# Shaping a nanobody against a Reyranella sigma factor

A phenylalanine in a loop, just ahead of a helix, is the landmark of this site on a sigma factor from Reyranella. The binder is a nanobody, numbered sequentially along its chain. All structures and outcomes here are computed rather than measured, so read every effect on binding as a prediction.

Target: MTISSIALPAAPTPALCRQWYERHDISAAVGLARRHRQLVVDIAASYAANGRPCSDLIAEGQVGLMRAICRFDPDGGFCFEVCAALHVHAAIFDRVRGRAG

Starting nanobody: EVQLVESGGGLVQPGGSLRLSCAASGRTSSIYAMGWFRQAPGKGRELVASIIVIGGATYYPDSVEGRFTISRDNAKRMVYLQMNSLRAEDTAVYYCAAILEGDPDLNFQYWGQGTQVTVSS

Here is the predicted structure of the unmutated complex.
Amino acid sequence: MTISSIALPAAPTPALCRQWYERHDISAAVGLARRHRQLVVDIAASYAANGRPCSDLIAEGQVGLMRAICRFDPDGGFCFEVCAALHVHAAIFDRVRGRAG
Amino acid sequence: EVQLVESGGGLVQPGGSLRLSCAASGRTSSIYAMGWFRQAPGKGRELVASIIVIGGATYYPDSVEGRFTISRDNAKRMVYLQMNSLRAEDTAVYYCAAILEGDPDLNFQYWGQGTQVTVSS
Repeated sequence: MTISSIALPAAPTPALCRQWYERHDISAAVGLARRHRQLVVDIAASYAANGRPCSDLIAEGQVGLMRAICRFDPDGGFCFEVCAALHVHAAIFDRVRGRAG
Repeated sequence: EVQLVESGGGLVQPGGSLRLSCAASGRTSSIYAMGWFRQAPGKGRELVASIIVIGGATYYPDSVEGRFTISRDNAKRMVYLQMNSLRAEDTAVYYCAAILEGDPDLNFQYWGQGTQVTVSS
């Protein structure tokens, strides 16, 4: 029986970003993706006509989130959430604008 | 080929307010997002507000949340930063910056020359 430290708060987002950026710690990247899943859904909803995003918009937003994780520089002067929002909006907007055509 | 010009900086007492303005010219239809950065002496540059042009979504770091508000006037090609409840630690040069559509890294590519904000009693 192993009791993980799940009961302890997960590392704060800046710490996960640093772990990924400096050491390419895959668990940190996974943690960032999981933590910001709702951010993707919320942004995708703002592009849906009825406020309910289809799975294609969410999937495109998830690509944007992964781009943000890969490109984020924790010393670049802004927080991860801003970087994530920029990339998620861009990926979904490009899809809606007809890049899928 | 976007030009950005800030104005509105100055000296203000703690607790006071200032409104910074950023006038955009050139190929402004290509702007994807705008932001305000600040840089205090001896420190790195810090984003304090951003706005995504499509939809108008705004984002702020915790250090200024509730005190700073970014807004955009589409008709006038202006972006504003309303700064309330100013503190000594808000003293910095403030820069307007822009991201253009199509940049795969979504970097702030275009920068104004900056406007000084000094919060001092």

That phenylalanine is the target's F78, and the nanobody's framework meets it with F37 and L47. The CDR loops cover the adjoining helix, including target residues L86, H87, H89, A90 and F93, and offer acidic side chains to the target's R71 and R97. Edited positions always belong to the nanobody.

## A33→G

A33, in CDR1, only grazes the target's L86. Introduce A33→G and predicted binding declines relative to the starting design. The model cannot place this candidate reliably. So faint a contact hardly explains the loss, though glycine may loosen the loop.

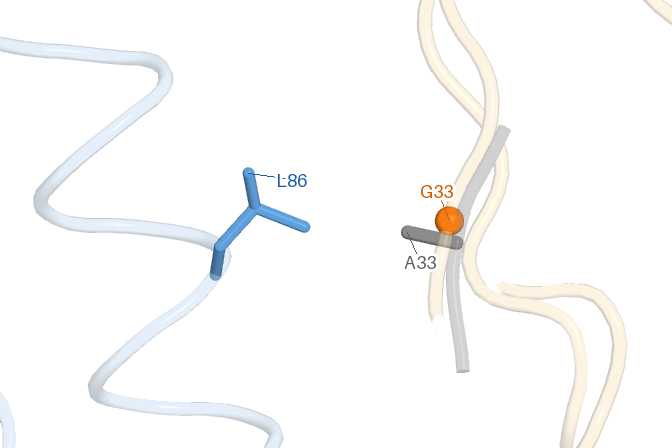
A33→G beside target L86, with the old side chain in gray, the new one in orange and target residues in blue. Each close-up shows one of several predicted models, with close polar atoms joined by dashes; the text goes by what most predictions agree on, which may be fewer bonds.

## I52→L

I52, in CDR2, rests against the target's L86 and H89. In the I52→L variant, predicted binding is far weaker than in the starting design, and no convincing pose emerges. Leucine is the same size but branches one carbon farther from the backbone, so shape probably matters here as well as hydrophobicity.

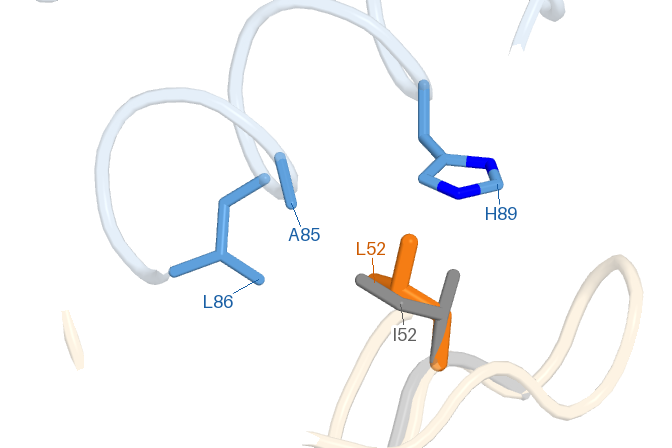
I52→L, laid onto the earlier pose, with target A85, L86 and H89.

## I52→L and L106→F

This candidate pairs I52→L with an edit to CDR3's L106, which touches the target's L86, H87 and A90. Predicted affinity is far lower than for the starting design, and the pose is uncertain. Since I52→L does as much alone, we learn little about the phenylalanine.

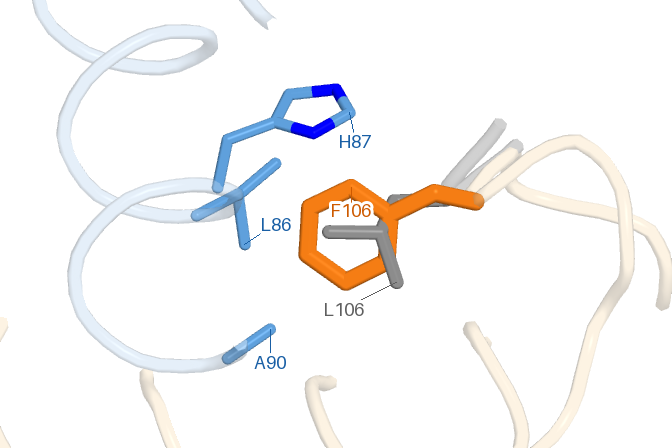
L106→F, laid onto the earlier pose, with target L86, H87 and A90.

## Y32→F

Y32, in CDR1, contacts the target's A90 and hydrogen-bonds to the backbone of L86 and A90. The Y32→F edit helps predicted binding and is carried forward. F32 gives up the hydrogen bonds and lies against H89 and A90. Backbone groups in a helix are largely satisfied already, so the hydroxyl may have earned less than it cost to bury.

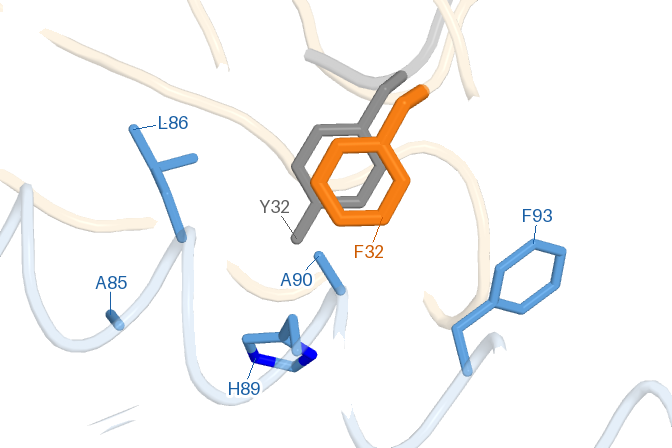
Y32→F with target A85, L86, H89, A90 and F93.

## L106→V

L106→V shortens the side chain that covers the target's L86, H87 and A90. This candidate is predicted to bind far less strongly than the best design so far, and it finds no dependable pose. With CDR3 arranged as it is at this stage, the helix may rely on leucine's reach for cover.

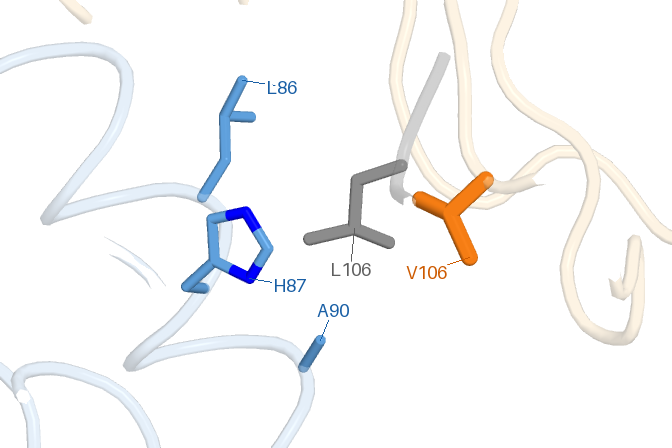
L106→V, laid onto the earlier pose, with target L86, H87 and A90.

## I52→L and I54→T

Both edits fall in CDR2, where I52 now touches the target's H89 and I54 touches F93. Introduce the pair and predicted binding drops far below the best design so far, with no trustworthy pose. I52→L is again a sufficient suspect, which leaves the threonine's effect unknown.

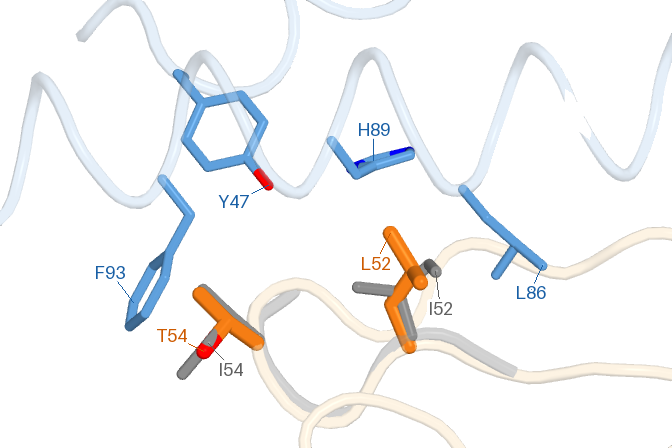
I52→L and I54→T, laid onto the earlier pose, with target Y47, L86, H89 and F93.

## P104→D and D105→P

These edits swap neighbors in CDR3. P104 hydrogen-bonds through its backbone to the target's R71, and D105 forms a salt bridge with the same arginine. In the swapped variant, predicted binding is stronger than in the best design so far, and both edits stay.

D104 only brushes R71, but P105 settles onto L86, H87 and A90. The nanobody's L106 leaves A90 and picks up F78 and C83. The rearranged loop probably gains by covering more nonpolar surface, though neither edit can take the credit alone.

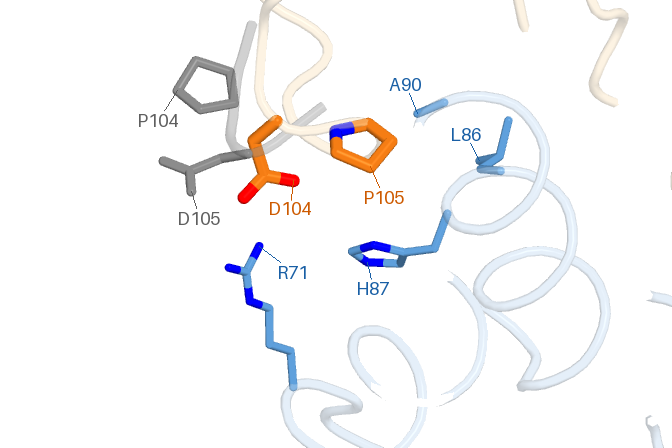
P104→D and D105→P, with the old binder laid onto the new pose, beside target R71, L86, H87 and A90.

## F32→Q and P105→L

F32 by now spans the target's H89, A90 and F93, while P105 sits on L86, H87 and A90. With F32→Q and P105→L, predicted affinity is far lower than for the best design so far. The model gives no firm placement. Glutamine removes an aromatic face and leucine removes proline's backbone constraint, and either could be responsible.

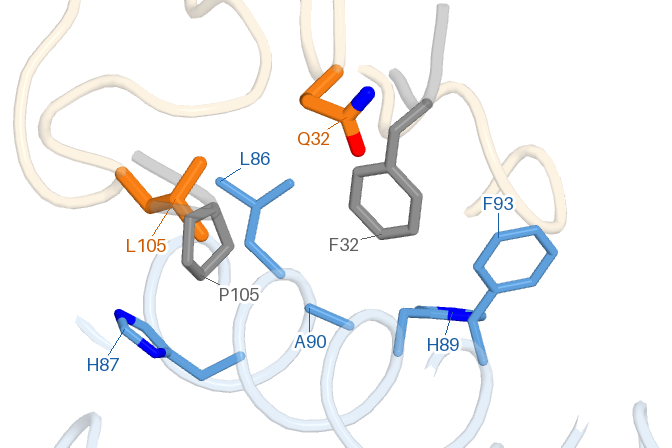
F32→Q and P105→L with target L86, H87, H89, A90 and F93.

## I54→E and L106→T

I54 leans on the target's F93, and L106 contacts F78, C83, L86 and H87. Together, I54→E and L106→T help predicted binding, and this candidate becomes the best design so far.

E54 keeps the F93 contact and adds a salt bridge to R97, while T106 lets go of H87 but holds the rest. The charge pairing is a plausible source of the gain, but the edits are not separated. Threonine is shaped much like the valine that fared badly earlier; perhaps a short side chain is acceptable now that P105 covers the helix.

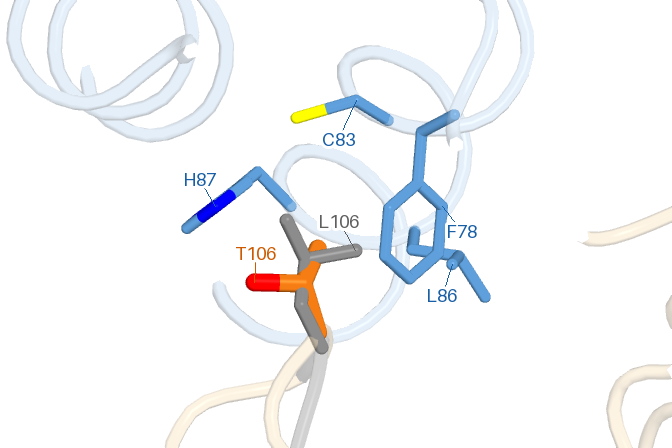
L106→T with target F78, C83, L86 and H87.

## I99→V

I99, in CDR3, touched the target's L86 at the start but now makes no lasting contact. The I99→V candidate is predicted to bind more strongly than the best design so far, and the edit is kept.

V99 also stays clear of the target. Farther along the loop, D104 loses a salt bridge it had formed with the target's R71, and D103 takes over, adding a backbone hydrogen bond. The smaller side chain may let CDR3 settle differently, but the contacts offer no direct explanation.

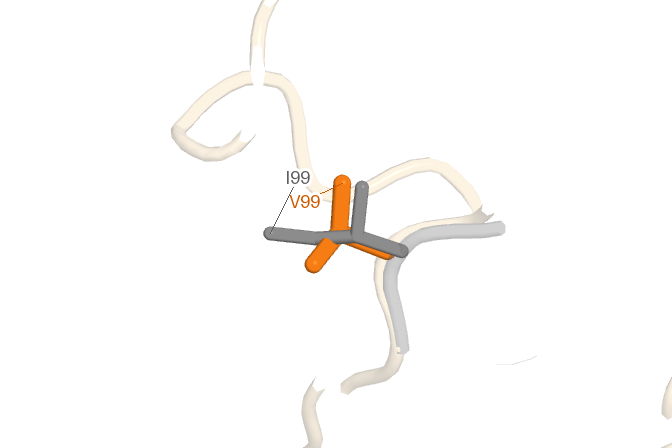
I99→V, with no target residue close enough to draw.

## D103→T

D103 holds the target's R71 through both its charge and its backbone. Introduce D103→T and predicted binding hardly shifts, so the best design so far keeps its aspartate. T103 makes no persistent contact, but the nanobody's D104 resumes the salt bridge, which likely compensates.

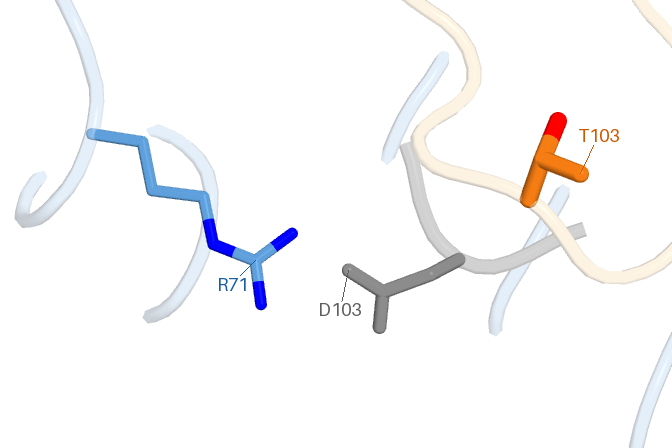
D103→T with target R71.

## E101→R

E101, in CDR3, lies against the target's F93 and pairs with R97. In the E101→R variant, predicted binding is about as strong as in the best design so far, and the edit is not adopted. R101 still touches F93, and the nanobody's E54, whose bridge to R97 had lapsed, forms it again. That second acid may be why reversing the charge costs so little.

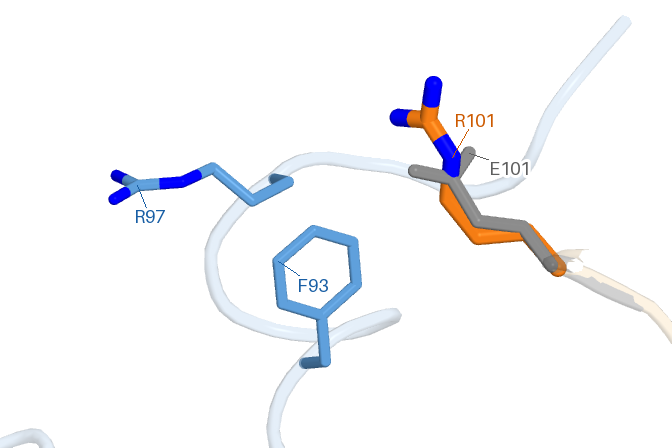
E101→R with target F93 and R97.

## D103→N and P105→L

These edits replace the aspartate paired with the target's R71 and the proline seated on L86, H87 and A90. Predicted affinity is far lower than for the best design so far, and no reliable pose is found. P105→L has now appeared in two large losses, although never alone.

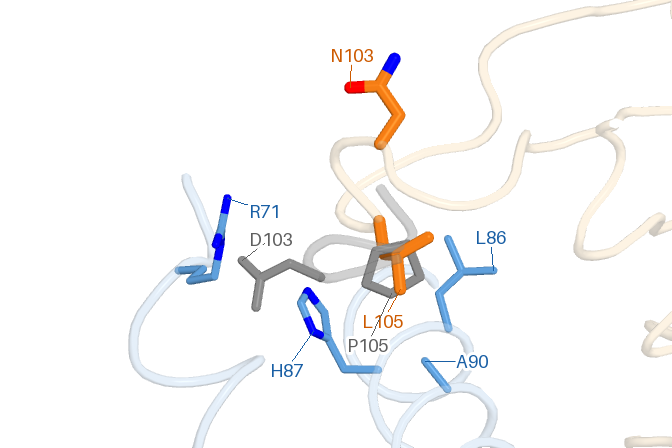
D103→N and P105→L with target R71, L86, H87 and A90.

## D103→N

Here the same aspartate, the partner of the target's R71, is edited by itself. D103→N is roughly neutral for predicted binding, and the best design so far stands. N103 disengages while D104 bridges to R71. This points to P105→L as the main cause of the previous loss, probably because leucine neither stiffens the loop nor fits the helix as proline does.

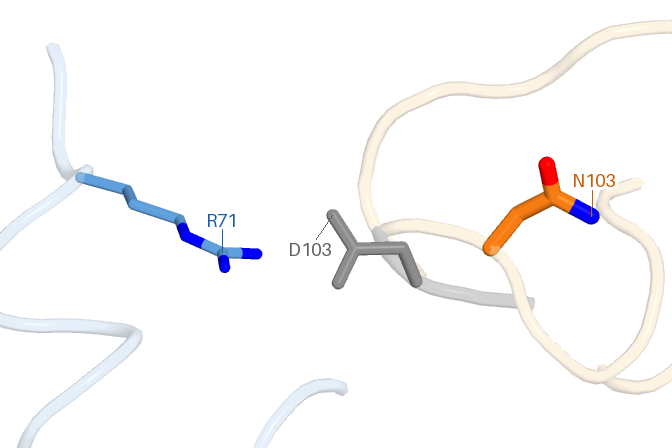
D103→N with target R71.

## Y59→I and P105→S

Y59, in CDR2, lies along the target's V82, A85 and H89 and hydrogen-bonds to H89; P105 covers L86, H87 and A90. With Y59→I and P105→S, the candidate is predicted to bind far less strongly than the best design so far.

The nanobody takes a different pose, with I59 against the target's W20, I26 and M66, and S105 making a backbone hydrogen bond to R34. Altering two helix contacts at once seems to dislodge it, but the blame cannot be divided.

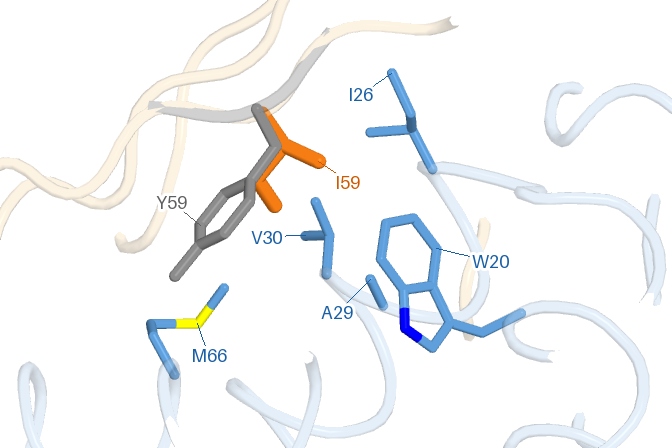
Y59→I, with the old binder laid onto the new pose, beside target W20, I26, A29, V30 and M66.

## D103→E

D103→E lengthens the acid that engages the target's R71. Introduce it and predicted binding stays about level with the best design so far, which is retained. Despite its charge, E103 forms no stable contact, and D104 again takes the arginine. One nearby acid appears to be enough.

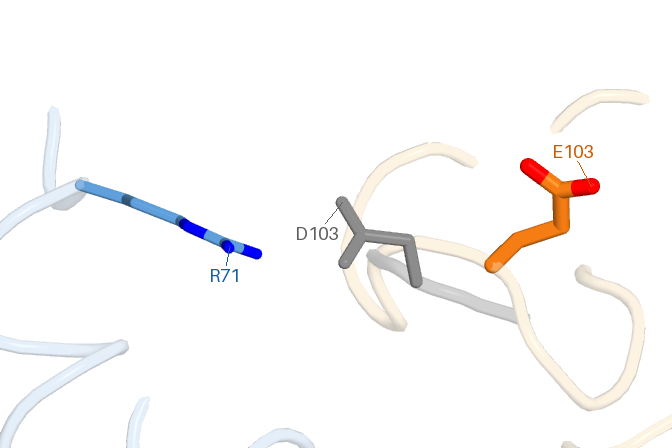
D103→E with target R71.

## What this target wants

The best design overall carries Y32→F, I54→E, I99→V, P104→D, D105→P and L106→T. It is predicted to bind far better than the starting nanobody, with a confidently modeled interface.

Final nanobody: EVQLVESGGGLVQPGGSLRLSCAASGRTSSIFAMGWFRQAPGKGRELVASIIVEGGATYYPDSVEGRFTISRDNAKRMVYLQMNSLRAEDTAVYYCAAVLEGDDPTNFQYWGQGTQVTVSS

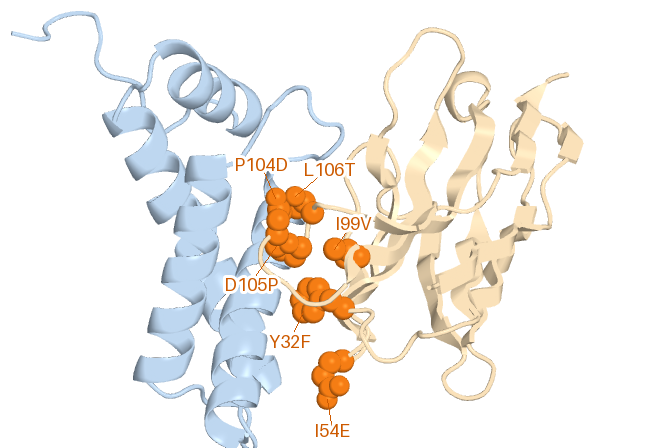
The final complex, with the target in pale blue, the nanobody in pale orange and the side chains that differ from the start as orange spheres.

The predictions favor close, largely nonpolar cover of the target's helix. On the nanobody, that means phenylalanine at 32 against H89, A90 and F93, isoleucine at 52 against H89, and proline at 105 over L86, H87 and A90. Y59 adds a ring and a hydrogen bond at H89, though it is never edited alone. Behind the interface, valine is preferred to isoleucine at 99.

Around the target's F78, the nanobody supplies F37, L47, T106 and F108, with L47 also hydrogen-bonding to G77 backbone to backbone. Of these, only 106 is varied, and threonine serves there alongside P105 and E54.

The target's arginines look more forgiving. The models favor an acid within reach of each: the nanobody's 103 or 104 for R71, and 54 or 101 for R97. The edits to avoid, on these predictions, are leucine at 52, glycine at 33, valine at 106 in the original CDR3, and replacing P105, especially with leucine.